Side-chain swaps in a nanobody against a bacterial DUF4242 protein

The starting design was a nanobody of 121 residues, modelled against a bacterial DUF4242 domain-containing protein, where it sat across two helical stretches and the loops beside them. The structures were predicted and each effect was judged by computation, with nothing measured in a laboratory.

Target sequence: MPRYLIERDLPGAANLTTEDLAKIARTSNDAVASLGVPYTWVTSYVAGDKIYCVHEAQDAETIREHARRGGFPCTLVAEVTNEFGPQTADLMPAR

Starting nanobody: EVQLVESGGGVVQPGGSLRLSCAASGFTFDDYMMSWVRQAPGKGPEWVSSINPVTSYALYADSVKGRFTISRDNSKNTLYLQMNSLRPEDTALYYCARDRFGPGLEFFDYSSQGTLVTVSS

Computed backbone of the complex, before any changes:
């Protein structure tokens, strides 16, 4: 199932408390369940006035429908086509 | 007992403004998404706007985007709809609803009786 990175512009996101995040998470989990299709909320990061989410779904429209149901901003939806990290260097050893 | 009581409807000329209020009681207001819905004469209900209880992020139908502003004051258990640049096609019965899931009509569990907004010259 395709993986998506979602950017959410949300002024004041840095000020969300743990209690606020728990309520948001509850809403997100309920919205996922309501979709009636395969959907995985992988993780989310709060960074400044933005929230970055990683979800897996059939297509971008399912991502946008989840956002509509949860009342979440959905500024950008991008399909993740590749992932890499420090270990990726091992595929091309230094000469 | 859950109660939603709206006010602020009336007759206004095209281009005018109105502000609707919805007073909520009988539940923890700041745990619920709240929505405005309208029903024009002879038509089915139309979702207008919703507002997230935690972040106050707002969603709007395309037909009202840029003209209407939803807001909430959780300390007063009150939902608002500021309607600007009103058009004759905005004429409808407006009601507020307690909403599980934002846009659309499927997920409301309680609604108010409605207040009539008439936009005519």
């Amino acid at each position: 199932m395709p993986r998506y990175l979602i950017e959410r512009d949300l002024p004041g996101a840095a000020n969300l408390t743990t209690e606020d995040l728990a309520k948001i998470a509850r809403t997100s989990n309920d919205a996922v369940a309501s979709l009636g299709v395969p959907y995985t909320w992988v993780t989310s990061y709060v960074a400044g006035d933005k929230i970055y989410c990683v979800h897996e779904a059939q297509d971008a429209e399912t991502i946008r429908e989840h956002a509509r149901r949860g009342g979440f901003p959905c500024t950008l939806v991008a399909e993740v086509t590749n992932e890499f990290g420090p270990q990726t260097a091992d595929l091309m050893p230094a000469r | 007992e859950v109660q939603l009581v709206e006010s602020g409807g009336g007759v206004v000329q095209p281009g005018g403004s109105l502000r609707l209020s919805c007073a909520a009681s009988g539940f923890t207001f700041d745990d619920y998404m709240m929505s405005w819905v309208r029903q024009a004469p002879g038509k089915g209900p139309e979702w207008v706007s919703s507002i997230n209880p935690v972040t106050s992020y707002a969603l709007y139908a395309d037909s009202v985007k840029g003209r209407f502003t939803i807001s909430r004051d959780n300390s007063k258990n009150t939902l608002y709809l500021q309607m600007n640049s009103l058009r004759p096609e905005d004429t409808a019965l407006y009601y507020c609803a307690r909403d599980r899931f934002g846009p659309g009509l499927e997920f409301f569990d309680y609604s108010s009786q409605g207040t009539l907004v008439t936009v005519s010259s």

Residues are numbered sequentially along each chain, not by an antibody scheme, and all swaps were in the binder. Around its second binding loop, CDR2, Val54 lay against target Asp20, Lys23 and Ile24, and Thr55 against target Leu10 and Ile24. Binder Asn52 hydrogen-bonded to the backbone of target Gly70 and Gly71, while binder Tyr57 covered target Gly71, Phe72 and Pro73.

From CDR3, Phe101 reached target Asp30, Ala31, Ser34 and Arg69. Binder Leu59 and Pro103 rested on target Arg68, binder Phe107 on target Arg69, and Met33 of CDR1 on target Gly70. This design was the first baseline.

The first variant combined p.Thr55Ile and p.Leu59Gln, and predicted binding improved. Ile55 kept threonine's contacts with target Leu10 and Ile24 and added Phe72, putting a fully nonpolar side chain in a hydrophobic patch. Gln59 still lay against target Arg68 but also hydrogen-bonded to its backbone, which a leucine side chain cannot do. Either swap could explain the gain, and both entered the baseline.

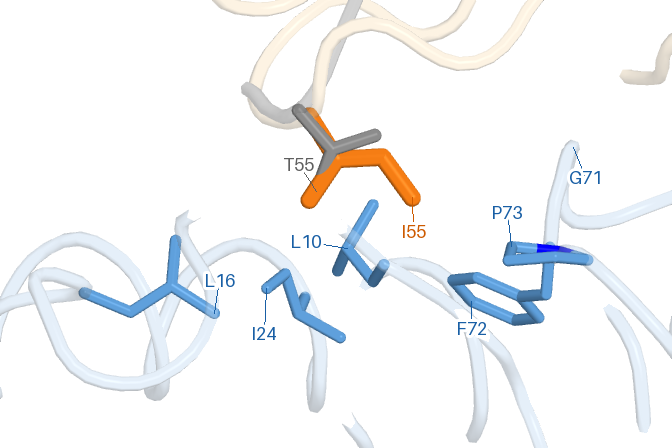
The p.Thr55Ile swap, with the old side chain gray, the new one orange and target residues, including Leu10, Ile24 and Phe72, blue. Only one of the repeated predictions is pictured each time, with dashes for its possible hydrogen bonds; some don't hold up in repeat predictions, and the text doesn't count them.

With p.Glu106Asp, predicted binding was essentially unchanged. Neither acid at this CDR3 position made a lasting contact with the target, so shortening the side chain probably mattered little. Glu106 stayed.

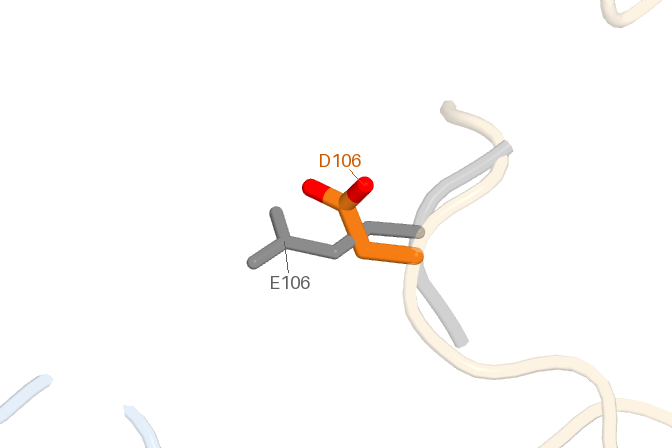
The p.Glu106Asp swap, with no target residue near enough to draw.

Pairing p.Ile55Tyr with p.Arg100Lys made the modelled interaction weaker. Tyr55 kept target Leu10 and Ile24, traded Phe72 for Pro73 and hydrogen-bonded to the Gly71 backbone. In CDR3, Arg100 had grazed target Asp30 and Arg69, whereas lysine grazed only Asp30. Binder Gln59 also lost its packing against target Arg68. The bulky ring may have fitted the patch poorly despite its extra hydrogen bond, and the pair was dropped.

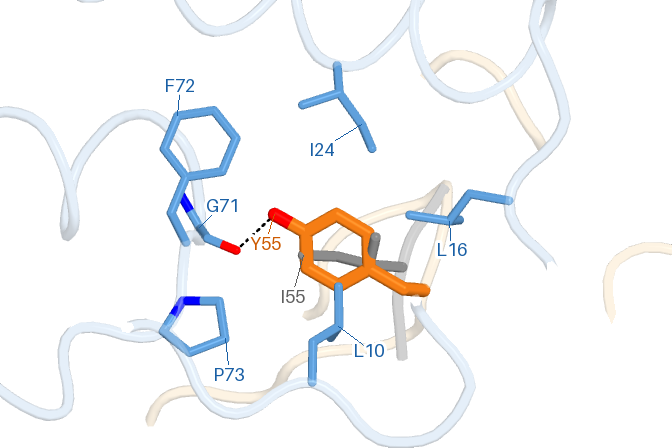
The p.Ile55Tyr swap among target Leu10, Ile24, Gly71, Phe72 and Pro73.

Tried alone, p.Arg100Lys left predicted binding about the same. This time lysine lay against target Asp30 and formed a salt bridge, though such pairs often gain little when water competes for both charges. The result pointed to Tyr55 as the likelier cause of the previous loss. The baseline kept Arg100.

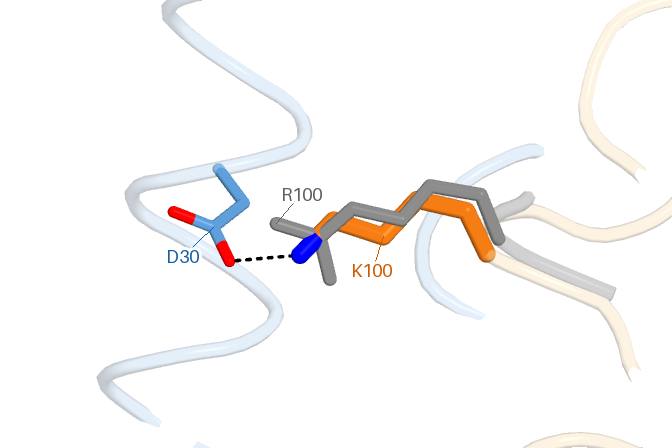
The p.Arg100Lys swap beside target Asp30.

Next came p.Asp31Ile with p.Gln59Asn, which greatly reduced predicted binding. Asp31 in CDR1 had formed a salt bridge with target Lys23, while the uncharged isoleucine only brushed target Arg26. Asn59, one carbon shorter than glutamine, no longer held target Arg68. Binder Pro103 also left that arginine, and binder Gly102 lost its backbone hydrogen bond to target Arg69. The disturbance thus extended into CDR3, and neither swap was kept.

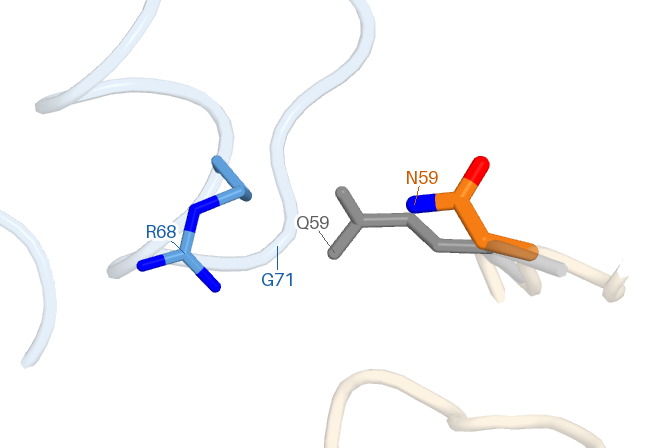
The p.Gln59Asn swap near target Arg68 and Gly71.

When p.Asn52Leu and p.Val54Pro were made together, the modelled interaction became far weaker. The nanobody could not be placed reliably, so there were no new contacts to read. Leucine cannot reproduce asparagine's hydrogen bonds to target Gly70 and Gly71, and proline may have bent CDR2 where valine had met the target helix. The baseline stood.

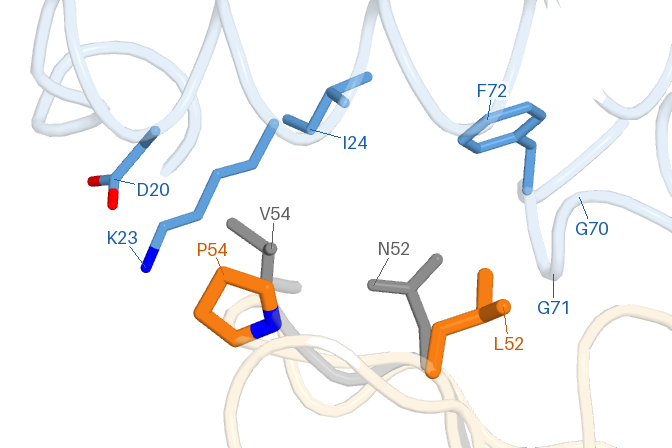
The p.Val54Pro and p.Asn52Leu swaps laid onto the earlier pose, near target Asp20, Lys23, Ile24, Gly70 and Gly71.

A variant carrying p.Met33Phe and p.Tyr57Ile showed sharply reduced predicted binding and was discarded. Its position on the target was uncertain. Methionine had only skimmed target Arg69, Gly70 and Gly71, where a rigid ring might not fit, and isoleucine lacked the broad face that tyrosine had laid over target Gly71, Phe72 and Pro73.

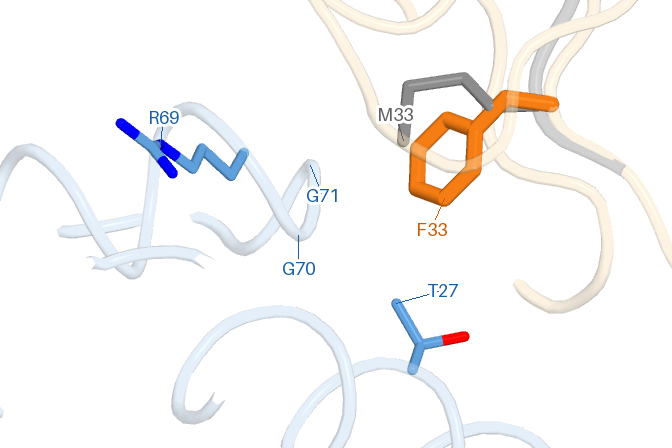
The p.Met33Phe swap near target Thr27, Arg69, Gly70 and Gly71.

Combining p.Val54Leu with p.Tyr57Arg weakened the modelled interaction greatly, leaving no dependable placement. Leucine may have been too long for valine's spot against target Asp20, Lys23 and Ile24, and arginine brought a flexible, charged chain to a largely nonpolar target loop. Both were set aside.

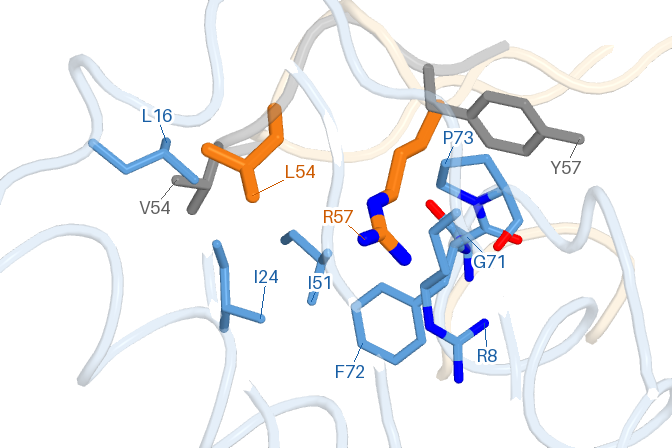
The p.Tyr57Arg and p.Val54Leu swaps laid onto the earlier pose, with target residues including Ile24, Gly71, Phe72 and Pro73.

The single swap p.Asn52Gln made the modelled interaction stronger. Asparagine had hydrogen-bonded to the backbones of both target Gly70 and Gly71. Glutamine bonded only to Gly70 while still resting on Gly71, and binder Gln59 lost its packing against target Arg68. These contacts did not explain the gain, but it could be credited to this one swap, and Gln52 joined the baseline.

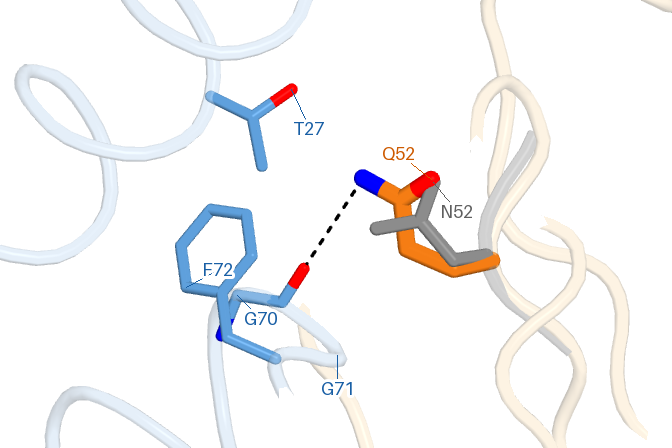
The p.Asn52Gln swap beside target Thr27, Gly70, Gly71 and Phe72.

On this new baseline, p.Glu106Asp made no appreciable difference to predicted binding. As before, neither side chain engaged the target steadily, and glutamate was retained.

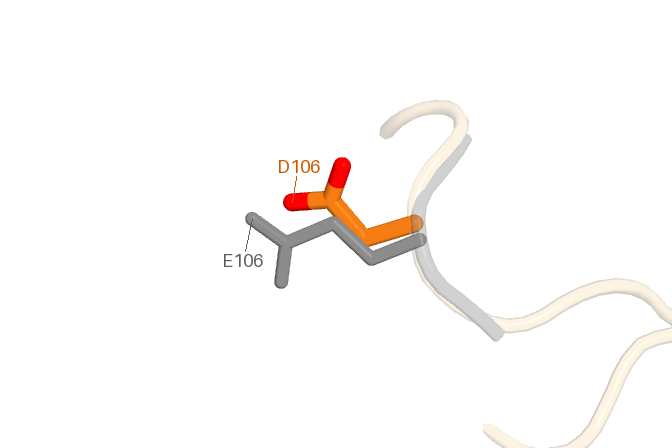
The p.Glu106Asp swap, with no target residue within drawing range.

With p.Met33Asp and p.Val54Asn, predicted binding fell steeply, and no trustworthy arrangement emerged. Aspartate put a charge where methionine had lightly touched target Arg69, Gly70 and Gly71. Asparagine put a polar amide where valine had met target Ile24 and its helix neighbours. Shielding either group from water may have been costly, and the variant was abandoned.

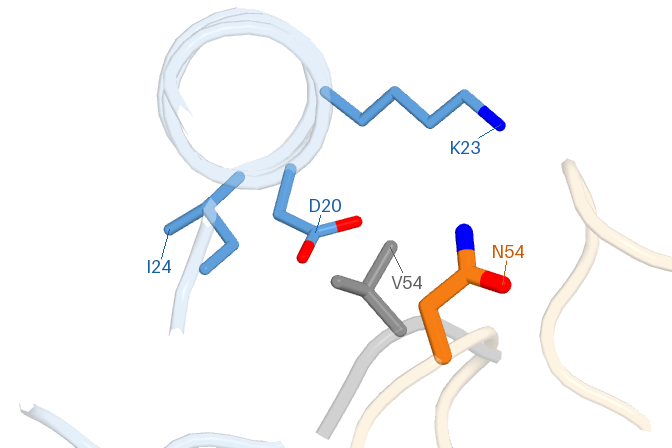
The p.Val54Asn swap laid onto the earlier pose, beside target Asp20, Lys23 and Ile24.

Together, p.Ser56Gly and p.Arg100Lys improved predicted binding. In this baseline Arg100 already formed a salt bridge with target Asp30, and lysine kept it while also packing against that residue. Binder position 56 had no stable target contact before or after, although glycine might have eased the CDR2 turn. Lysine alone had been neutral on an earlier baseline, but glycine was never tested alone, so the credit stayed with the pair. Both were carried forward.

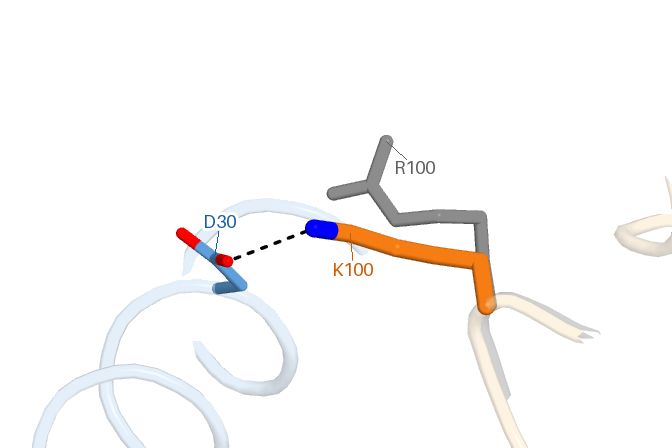
The p.Arg100Lys swap next to target Asp30.

The pairing of p.Asp31Glu and p.Tyr57Arg gave a much weaker modelled interaction, with no reliable docking. Glutamate preserved the charge that had paired with target Lys23 but lengthened its reach, while arginine replaced the ring lying over target Gly71 to Pro73. Losing the ring seemed the likelier cause, though the two could not be separated. Neither was adopted.

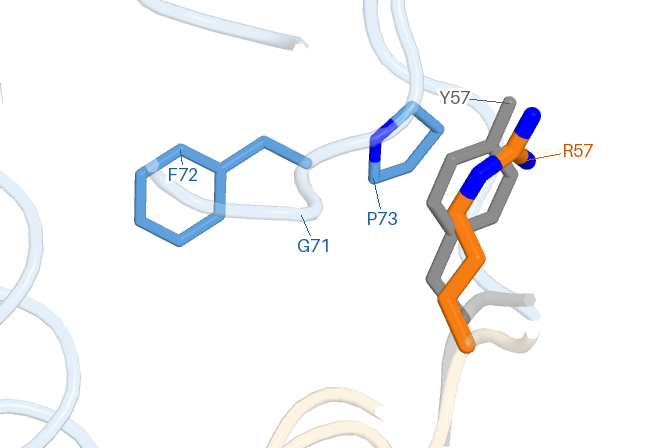
The p.Tyr57Arg swap by target Gly71, Phe72 and Pro73.

After p.Gln52Val and p.Tyr57Met, predicted binding was greatly reduced and the binding geometry was unresolved. Valine had no amide to bond with the backbone of target Gly70. Methionine, although hydrophobic, probably matched the adjoining target loop less well than a flat ring. The baseline was unaltered.

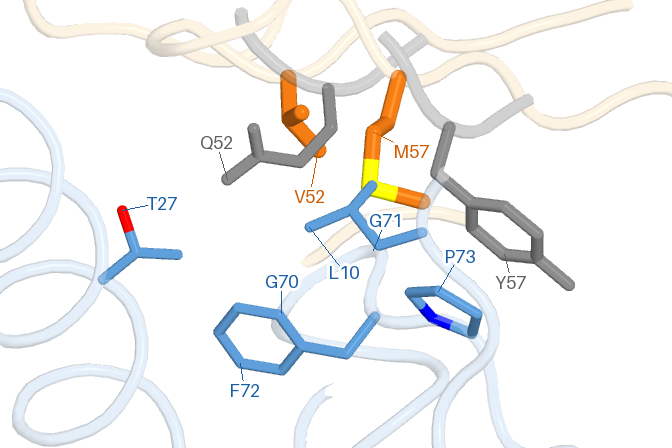
The p.Tyr57Met and p.Gln52Val swaps, with target residues including Gly70, Gly71, Phe72 and Pro73.

A related variant, p.Gln52Tyr with p.Tyr57Met, made the modelled interaction far weaker and was rejected. It could not be positioned with confidence. A ring at binder position 52 may have crowded target Gly70 and Gly71, where glutamine had fitted, while the aromatic cover over target Phe72 and Pro73 was again missing.

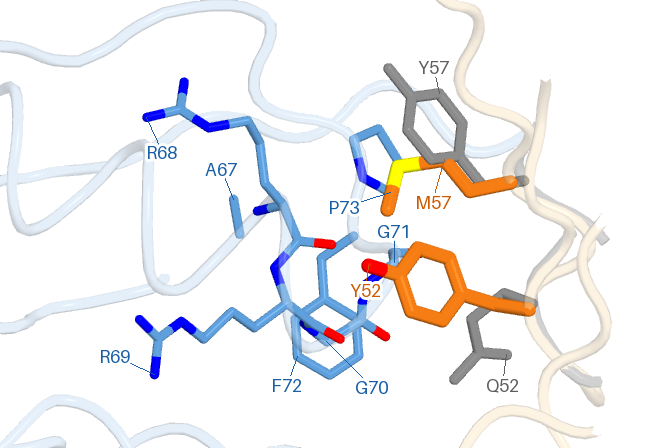
The p.Tyr57Met and p.Gln52Tyr swaps laid onto the earlier pose, along target Ala67 to Pro73.

Introducing p.Tyr57Ile and p.Gln59Glu cut predicted binding severely, and the complex had no settled arrangement. Glutamate might seem a natural partner for target Arg68, but glutamine had bonded to that residue's backbone, and a charged carboxylate cannot donate a hydrogen bond as an amide can. That change, the loss of tyrosine's packing, or both could have been responsible. The pair was left out.

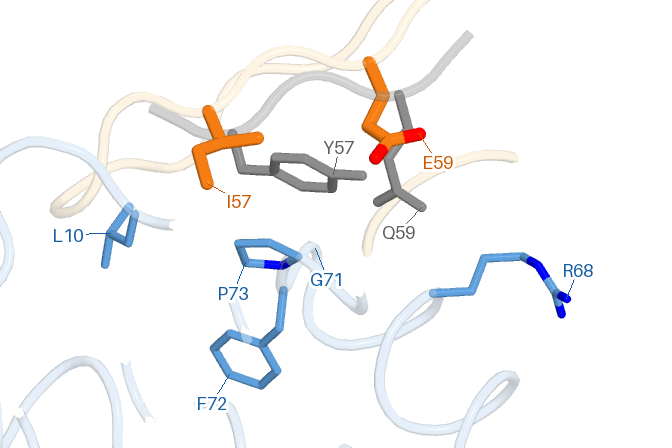
The p.Tyr57Ile and p.Gln59Glu swaps near target Arg68, Gly71, Phe72 and Pro73.

For p.Phe108Leu, the modelled interaction stayed about level. This CDR3 position had no persistent target contact with either side chain, which probably explains why its ring was dispensable. Phe108 remained in the baseline.

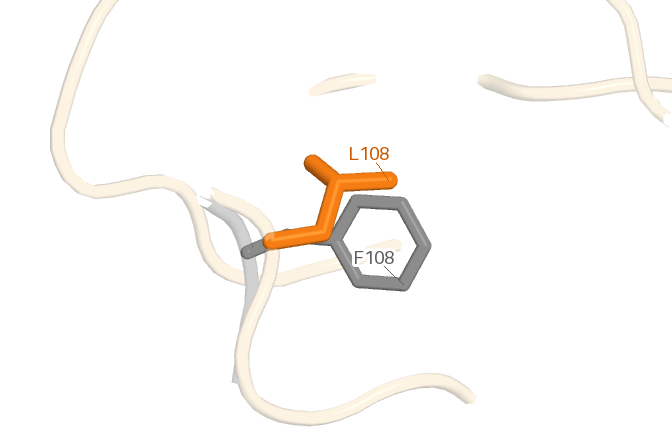
The p.Phe108Leu swap, with no target residue close enough to show.

The combination of p.Ile55Leu and p.Tyr57Arg reduced predicted binding by a wide margin and yielded no credible placement. Leucine kept the nonpolar character suited to target Leu10, Ile24 and Phe72, though with different branching. Suspicion fell mainly on Arg57, since every variant containing it had fared badly. Neither swap was retained.

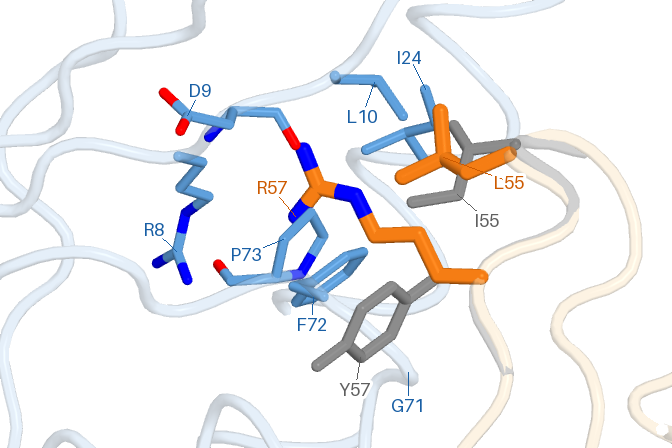
The p.Ile55Leu and p.Tyr57Arg swaps laid onto the earlier pose, with target residues including Leu10, Ile24, Phe72 and Pro73.

With p.Gln52Asn and p.Val54Ile, the modelled interaction got weaker. Asn52 regained the hydrogen bond to target Gly71, and Ile54 touched target Asp20, Lys23 and Ile24 just as valine had, so the contacts offered no explanation. Undoing the earlier gain from glutamine was a plausible cause, leaving isoleucine's own effect unknown. The baseline held.

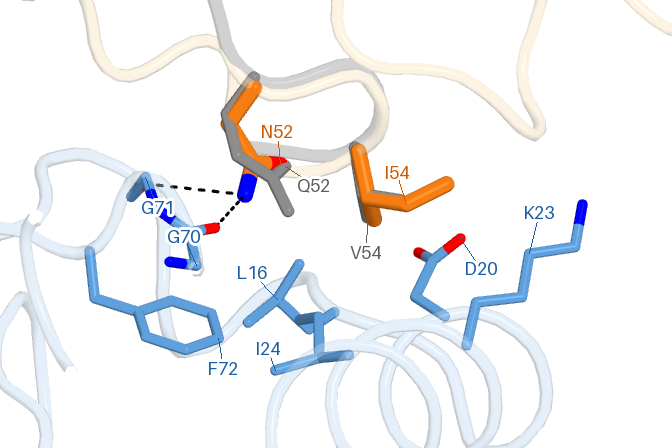
The p.Val54Ile and p.Gln52Asn swaps near target Asp20, Lys23, Ile24, Gly70 and Gly71.

The best design therefore carried p.Asn52Gln, p.Thr55Ile, p.Ser56Gly, p.Leu59Gln and p.Arg100Lys. Its predicted binding was far better than the starting design's, and its interface was modelled with confidence.

Final nanobody: EVQLVESGGGVVQPGGSLRLSCAASGFTFDDYMMSWVRQAPGKGPEWVSSIQPVIGYAQYADSVKGRFTISRDNSKNTLYLQMNSLRPEDTALYYCARDKFGPGLEFFDYSSQGTLVTVSS

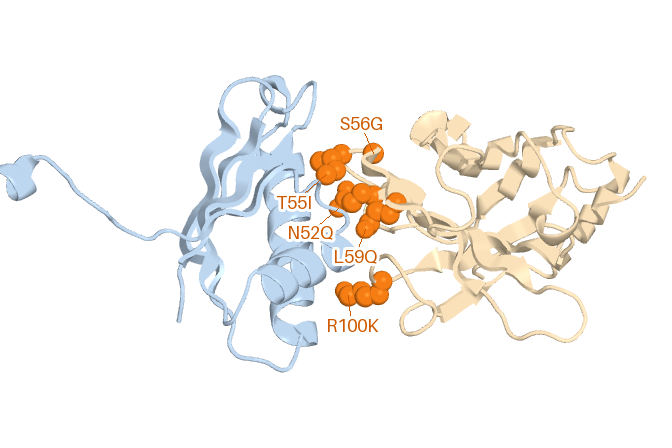
The whole final complex, with the target pale blue, the binder pale orange and the side chains that differ from the start as orange spheres.

Against this target, the predictions favored a CDR2 that combined nonpolar packing with hydrogen bonds to the target backbone. That meant a compact Val54 on the helix at target Asp20, Lys23 and Ile24, an aliphatic Ile55 among target Leu10, Ile24 and Phe72, and an aromatic Tyr57 over target Gly71 to Pro73, with glycine at binder position 56. Glutamines at binder positions 52 and 59 supplied amides for the backbones of target Gly70 and Arg68.

Around this core, the favored design paired an acidic Asp31 with target Lys23 and a basic Lys100 with target Asp30. Binder Phe101, Gly102, Pro103 and Phe107 held the helical surface around target Arg68 and Arg69, although they were never varied. The swaps at binder positions 106 and 108 offered no predicted gain.

The predictions disfavored every variant that replaced binder Tyr57, Val54, Met33 or Asp31, removed the amide at position 52, or moved away from Ile55 or Gln59. All of those swaps came in pairs, so each warning is an inference, with the most repeated evidence supporting tyrosine at position 57.